# Designing an antibody Fv against an Hfq-related protein

The target is an Hfq-related domain-containing protein from Gloeobacterales.

Target sequence: MSPLDLSLPSTRYLQTLIRDQVPVQLTTLTGENLNGRLRWQDGECLCLACGDGEILLWRSAVATVRPRIA

Starting Fv, numbered sequentially along each chain: VH: QVQLQQPGAELVMPGASVKLSCKASGYTFTKYIMHWVKQRPGEGLEWIGEINTRDGNTNDNQKFKGKATLTVDKSSSTAYMQLSSLTSEDSAVYYCARERSPKEDSYAMDYWGQGTSVTVSS VL: DIQMTQSPSSLSASLGGKVTITCKASQDINKYLAWYQHKPGKGPRLLIHYASRLQPGIPSRFSGSGSGRDYSFSISNLEPVDIATYYCLQSNSNHTFGAGTKLELK

Co-folded model of the target and the binder:
Amino acid sequence: MSPLDLSLPSTRYLQTLIRDQVPVQLTTLTGENLNGRLRWQDGECLCLACGDGEILLWRSAVATVRPRIA
Amino acid sequence: QVQLQQPGAELVMPGASVKLSCKASGYTFTKYIMHWVKQRPGEGLEWIGEINTRDGNTNDNQKFKGKATLTVDKSSSTAYMQLSSLTSEDSAVYYCARERSPKEDSYAMDYWGQGTSVTVSS
Amino acid sequence: DIQMTQSPSSLSASLGGKVTITCKASQDINKYLAWYQHKPGKGPRLLIHYASRLQPGIPSRFSGSGSGRDYSFSISNLEPVDIATYYCLQSNSNHTFGAGTKLELK
């Protein structure tokens, strides 16, 4: 279990994307590209809102998170 | 009034390259993703790729890797697509299309150019 | 890559009638589905986005519905100006167009 570490620049950047509800493209290590908005994060996971649903992604399975222009 | 202006036609020789332009007006160019779409005669629409107009990052259809290269010139509000090593399979109409505002959560292409007809001489 | 299966490939219908076109995705696309009208010599025109939302300026006789993998598009009260080819587009993972449906009027 990894607690959310707010001292990390990566954690703070992701918090900004969540707070501002920035549309993002998320790429998984398997090469899948997903469009959505990050809803929340914790120490191990990101939650991506897609349409009416959500996808839980383990941080270790995520390659990139890019704003879709903000 | 949003407009995407493309040249009407290009005639090119096999093996050459061509750089197609798409000049945007009537909106803030760097706030919208730009797409490129191919249509061969008598065939359907095929997505080539997209470019983030603010930072130049692209996401391309794997089918077009090595064939199409997307760039932008922010100062002139113009998107470009270069097609390399042209063959008859590249003869098609090529459209640029703007993606809806990222704030609207649909990712659909809302404004399109009229297309550039590329003919690779036989 | 997500595959989009659009049906039918062509159809004929009478003025004032109604037609329905379908698209089926190879996986859930979370309503990230748009419908386009394309006429020769012009750029495609966005009709519907997010499965069912009508683009501003588009007549209400165009409609869309669906969720998951299965989506439908309908035109009611057909007019001569509706002669065109229609395409769906998924935008959940990259972008994939359906193969298109050519509409002719009798």

Every structure and binding effect described here is a computed prediction, not a measurement.

## Step 1

Problem: The starting Fv is the first template, meaning the best design so far. How does it respond to heavy D105->N with light S93->P?

Solution: The score is essentially unchanged, so the template stays. Heavy N105 replaces a salt bridge to target R37 with a hydrogen bond, suggesting that the charge is dispensable. Light P93 rests against target N33, whose backbone the serine hydrogen-bonds.

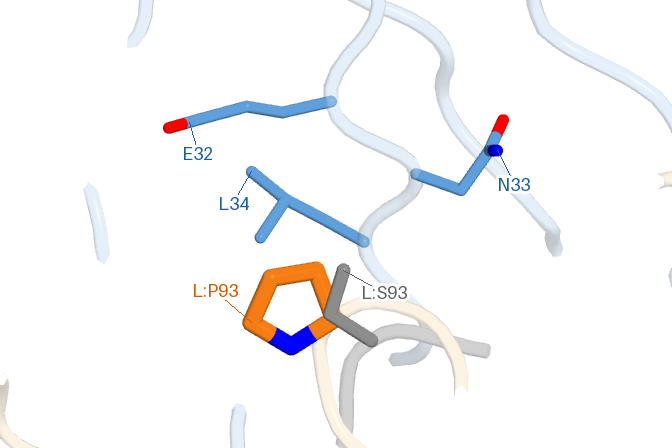
Light S93->P beside target E32, N33 and L34, with the old side chain gray, the new one orange and the target blue. Here and below, any dashes link polar atoms that lie close in one sampled model; the text goes by what most predictions agree on, which may be fewer bonds.

## Step 2

Problem: What follows from heavy T53->S with heavy Y107->R?

Solution: The calculation disfavors the pair. Heavy T53 only grazes target I69, whereas heavy Y107 packs against target N35 and R68 and hydrogen-bonds to the G36 backbone. Of those three, arginine reaches only N35. Repulsion from target R68 is plausible, though neither swap is tested alone.

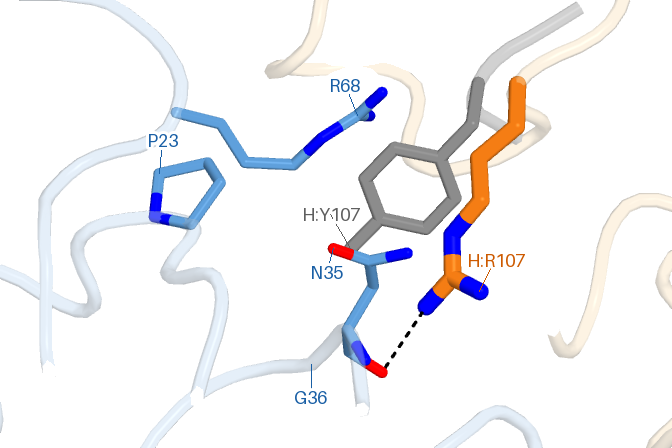
Heavy Y107->R with target P23, N35, G36 and R68.

## Step 3

Problem: How does heavy D105->F fare?

Solution: It is far inferior by the score. The aspartate forms a salt bridge with target R37, while the variant cannot be placed reliably. Since asparagine is tolerated, the likely trouble is a bulky nonpolar ring replacing a small polar group.

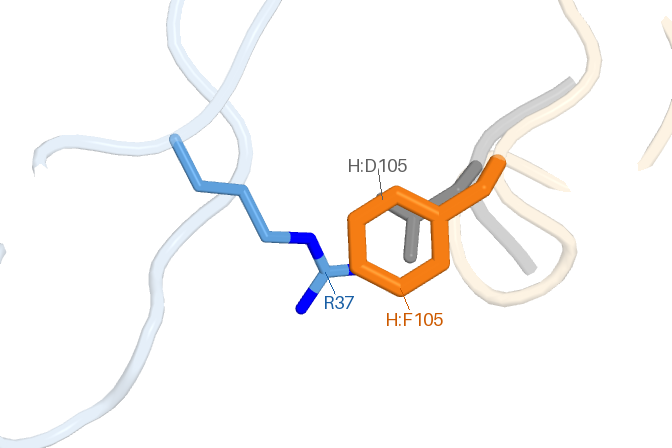
Heavy D105->F beside target R37.

## Step 4

Problem: What does heavy T30->N do?

Solution: It is computed to be neutral and is not kept. Both side chains merely brush target I69, so there is probably little to gain or lose.

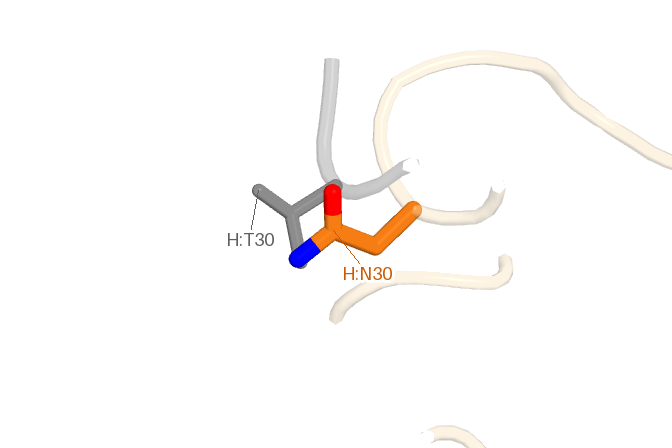
Heavy T30->N, with no target residue near enough to draw.

## Step 5

Problem: What is the effect of heavy E99->Q?

Solution: This swap is computed to be strongly unfavorable. The glutamate forms a salt bridge with target R68, and without it the model finds no dependable pose. Glutamine is similar in size but neutral, which points to the charge as the essential feature.

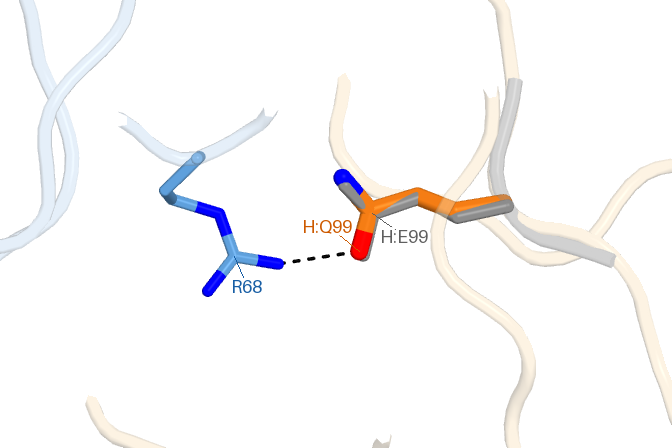
Heavy E99->Q beside target R68.

## Step 6

Problem: How does heavy Y107->S with light S93->T compare with the template?

Solution: The pair is heavily disfavored by the calculation, and its placement is uncertain. Serine is probably too small to replace heavy Y107 against target N35 and R68. The light swap, at a hydrogen bond to the target N33 backbone, could also contribute.

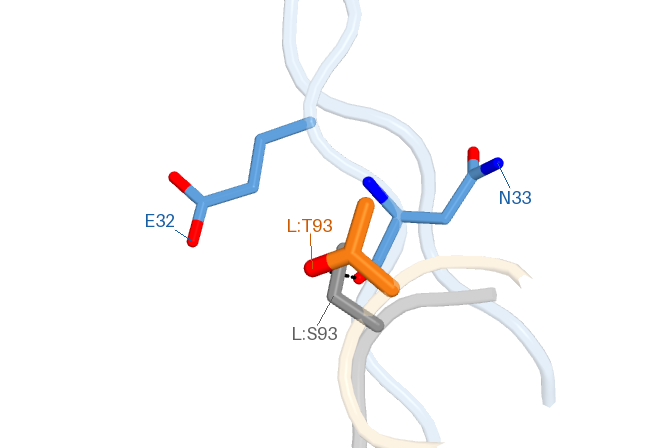
Light S93->T with target E32 and N33.

## Step 7

Problem: What happens with heavy E50->L and heavy T53->A?

Solution: The result is inferior by the score, with no trustworthy structure to inspect. Leucine can supply neither the salt bridge from heavy E50 to target R68 nor its hydrogen bond to target Q25. That seems a likelier cause than the change at peripheral heavy T53, but the effects are not separated.

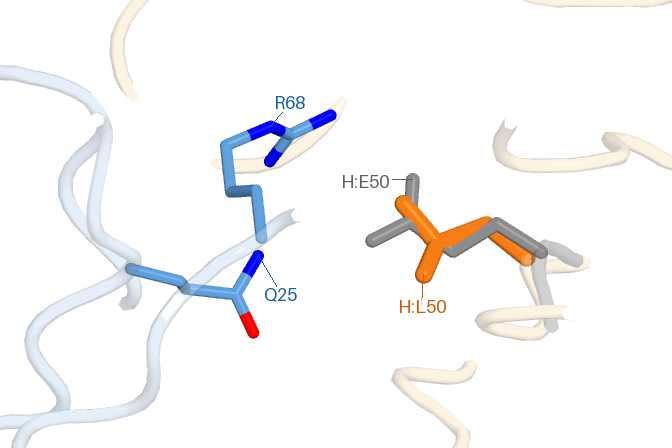
Heavy E50->L with target Q25 and R68.

## Step 8

Problem: Where does heavy N52->M leave the design?

Solution: The calculation favors it, and it becomes the template. In CDR-H2, asparagine lies against target I69, while methionine packs against target R68 and A70. The backbones of heavy R54 and T58 gain hydrogen bonds to target A70 and R66, respectively, although heavy E50 loses its bond to target Q25. A long, flexible, nonpolar side chain appears to fit this stretch better.

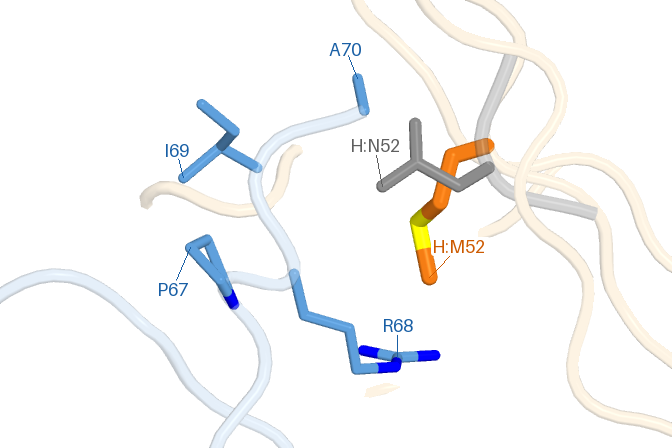
Heavy N52->M with target P67, R68, I69 and A70.

## Step 9

Problem: What comes of heavy M52->Y with heavy R54->I?

Solution: Together they are computed to be unfavorable. Heavy Y52 shifts from target A70 toward R66 and hydrogen-bonds to R68, while heavy I54 adds packing against target A70. However, the hydrogen bonds from heavy T58 to target R66 and from light Y50 to target D52 disappear. The rigid ring may fit less well than methionine, though either swap could be responsible.

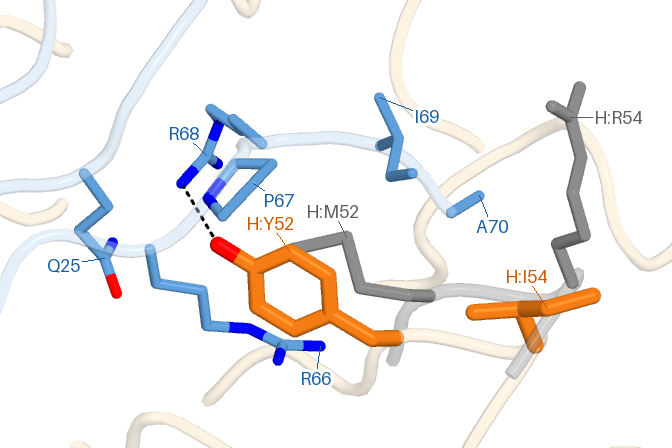
Heavy M52->Y and R54->I with target Q25 and R66 through A70.

## Step 10

Problem: How does the template respond to heavy P102->H?

Solution: The score is about level, and proline stays. Proline packs against target I69, whereas histidine only skims target R37, suggesting that this packing is not essential.

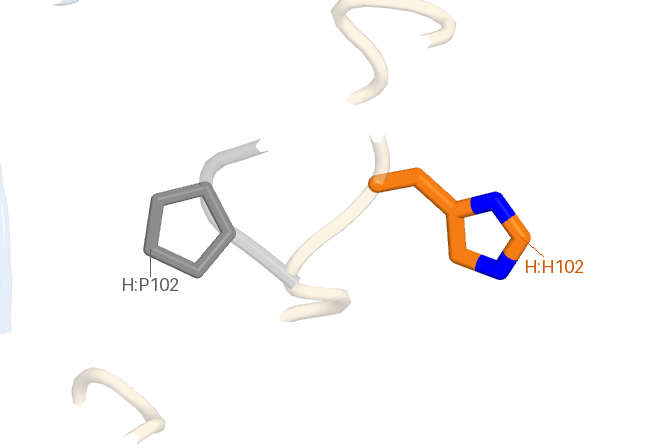
Heavy P102->H, with the old binder overlaid on the new pose and no target residue close enough to draw.

## Step 11

Problem: What does light Y32->Q do?

Solution: The variant is superior by the score and becomes the template. Glutamine stays against target G51 but gives up the tyrosine's hydrogen bond there and its packing against target C50. Nearby, light N30 gains contact with target G51 and a backbone-to-backbone hydrogen bond with target D52. A slimmer residue may let CDR-L1 settle against this loop, outweighing losses elsewhere, including the salt bridge from heavy D105 to target R37.

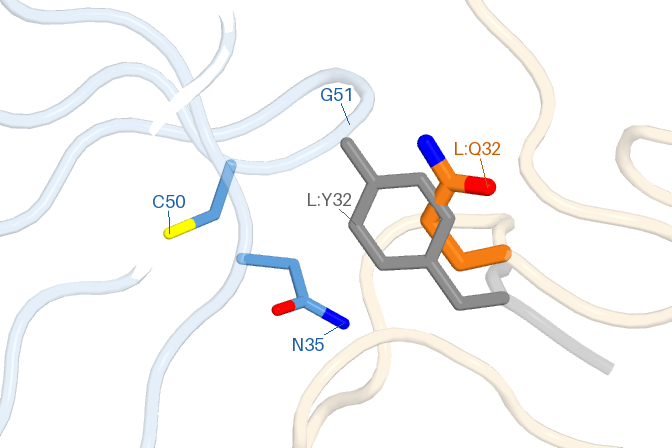
Light Y32->Q with target N35, C50 and G51.

## Step 12

Problem: How do heavy N57->H and light N92->L fare together?

Solution: They are computed to be favorable, and both enter the template. Heavy H57 packs against and hydrogen-bonds to target R66, where asparagine has no stable contact. Light L92 keeps the backbone bond to target N35 and adds nonpolar contact with target C50. The heavy D105 salt bridge also returns. Either swap, or both, may supply the gain.

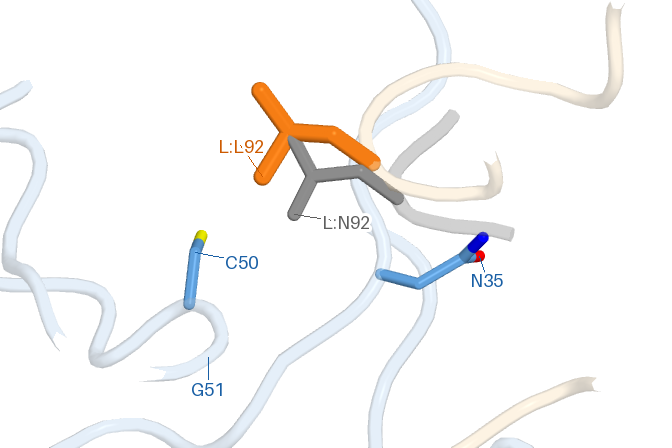
Light N92->L with target N35, C50 and G51.

## Step 13

Problem: What is the effect of heavy S101->P?

Solution: The calculation is indifferent, so the template stands. Consistent with that, neither residue makes lasting contact with the target.

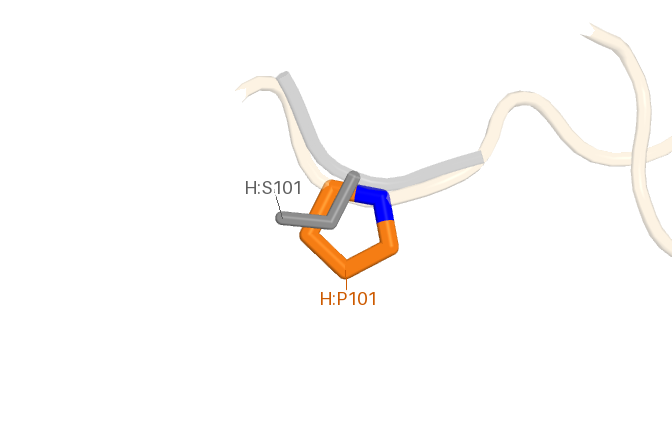
Heavy S101->P, with no target residue within drawing range.

## Step 14

Problem: What follows from heavy Y32->H with light H95->P?

Solution: The pair is favored by the calculation and carried forward. Heavy position 32 grazes target A70 before and after, and light P95 loses the histidine's faint contact with target R68. Elsewhere, light L92 gains packing against target L34, and heavy Y107 loses it against target R68. The contacts do not clearly explain the gain or assign it to either swap.

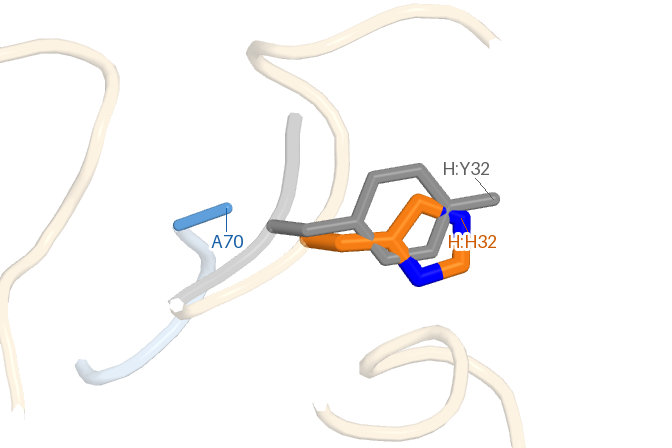
Heavy Y32->H beside target A70.

## Step 15

Problem: How does heavy M52->T compare with the template?

Solution: By the score, it is inferior. Threonine still meets target A70 but loses the packing against target R68, supporting the idea that methionine's reach matters.

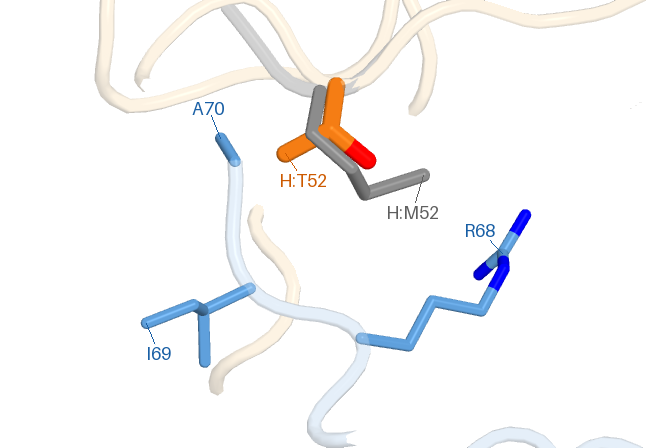
Heavy M52->T with target R68, I69 and A70.

## Step 16

Problem: What happens with heavy P102->Q and light L92->I?

Solution: The pair roughly ties with the template and is not adopted. Heavy Q102 loses packing against target I69, and light I92 against target L34. Their backbone bonds to target R37 and N35 persist, and isoleucine still covers target C50, which may be enough.

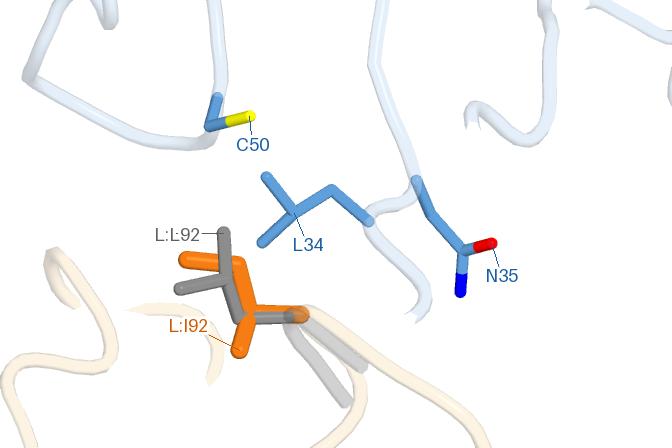
Light L92->I with target L34, N35 and C50.

## Step 17

Problem: What comes of heavy I33->A?

Solution: The calculation disfavors it. Isoleucine packs against target R68 and A70, which alanine scarcely reaches, so lost nonpolar bulk is the likely cost. Heavy P102 also loses its backbone bond to target R37.

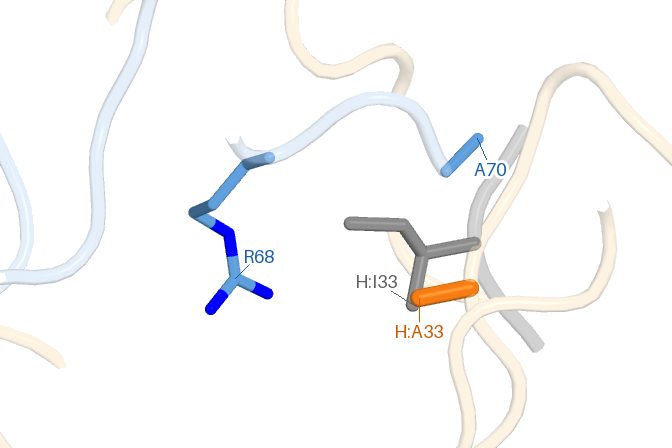
Heavy I33->A with target R68 and A70.

## Step 18

Problem: How does heavy Y107->L fare?

Solution: It is computed to be about neutral, and tyrosine stays. In this template, tyrosine packs only against target N35, while leucine lightly touches target N35 and R68. Alongside steps 2 and 6, this suggests that a sizeable uncharged residue suffices, although those steps use an earlier template and paired swaps.

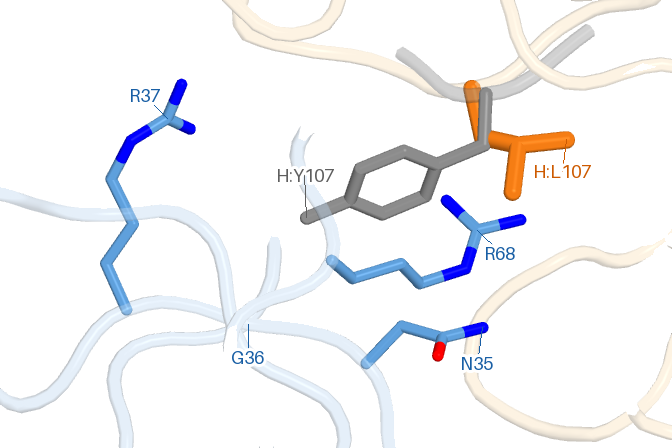
Heavy Y107->L with target N35, G36, R37 and R68.

## The final design and what the target wants

The best design is the template from step 14: VH: QVQLQQPGAELVMPGASVKLSCKASGYTFTKHIMHWVKQRPGEGLEWIGEIMTRDGHTNDNQKFKGKATLTVDKSSSTAYMQLSSLTSEDSAVYYCARERSPKEDSYAMDYWGQGTSVTVSS VL: DIQMTQSPSSLSASLGGKVTITCKASQDINKQLAWYQHKPGKGPRLLIHYASRLQPGIPSRFSGSGSGRDYSFSISNLEPVDIATYYCLQSLSNPTFGAGTKLELK

It carries heavy Y32->H, N52->M and N57->H, plus light Y32->Q, N92->L and H95->P. It is far superior to the start by the score, and its interface is predicted with confidence.

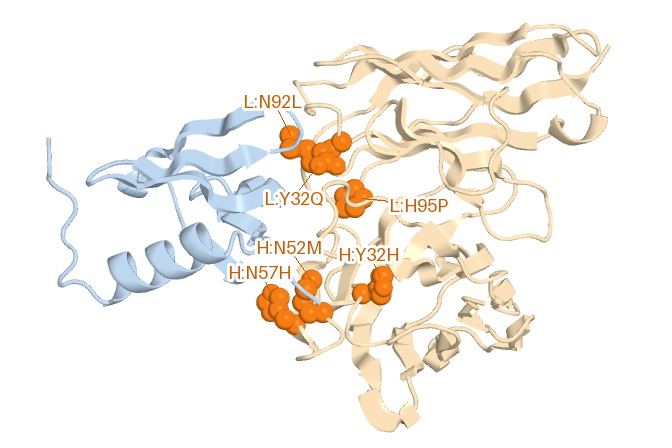
The final complex, with the target pale blue, the binder pale orange and the side chains that differ from the start as orange spheres.

The predictions favor surrounding target R68 with negative charge and nonpolar packing: glutamates at heavy 99 and 50, isoleucine at heavy 33 and methionine at heavy 52, the last two also covering target A70. Single swaps support all of these except heavy E50.

At target C50 through D52, they favor glutamine over tyrosine at light 32, with light N30, K31 and Y50 supplying polar contacts. Leucine or isoleucine suits light 92, whose backbone bonds to target N35, and histidine at heavy 57 engages target R66, though the evidence for both positions comes from paired swaps.

The calculations also lean toward a small polar residue at heavy 105 and a sizeable uncharged one at heavy 107, while tolerating the swaps tried at heavy 30, 101 and 102. They argue against neutralizing the acids around target R68, shortening heavy 33 or 52, or placing phenylalanine at heavy 105.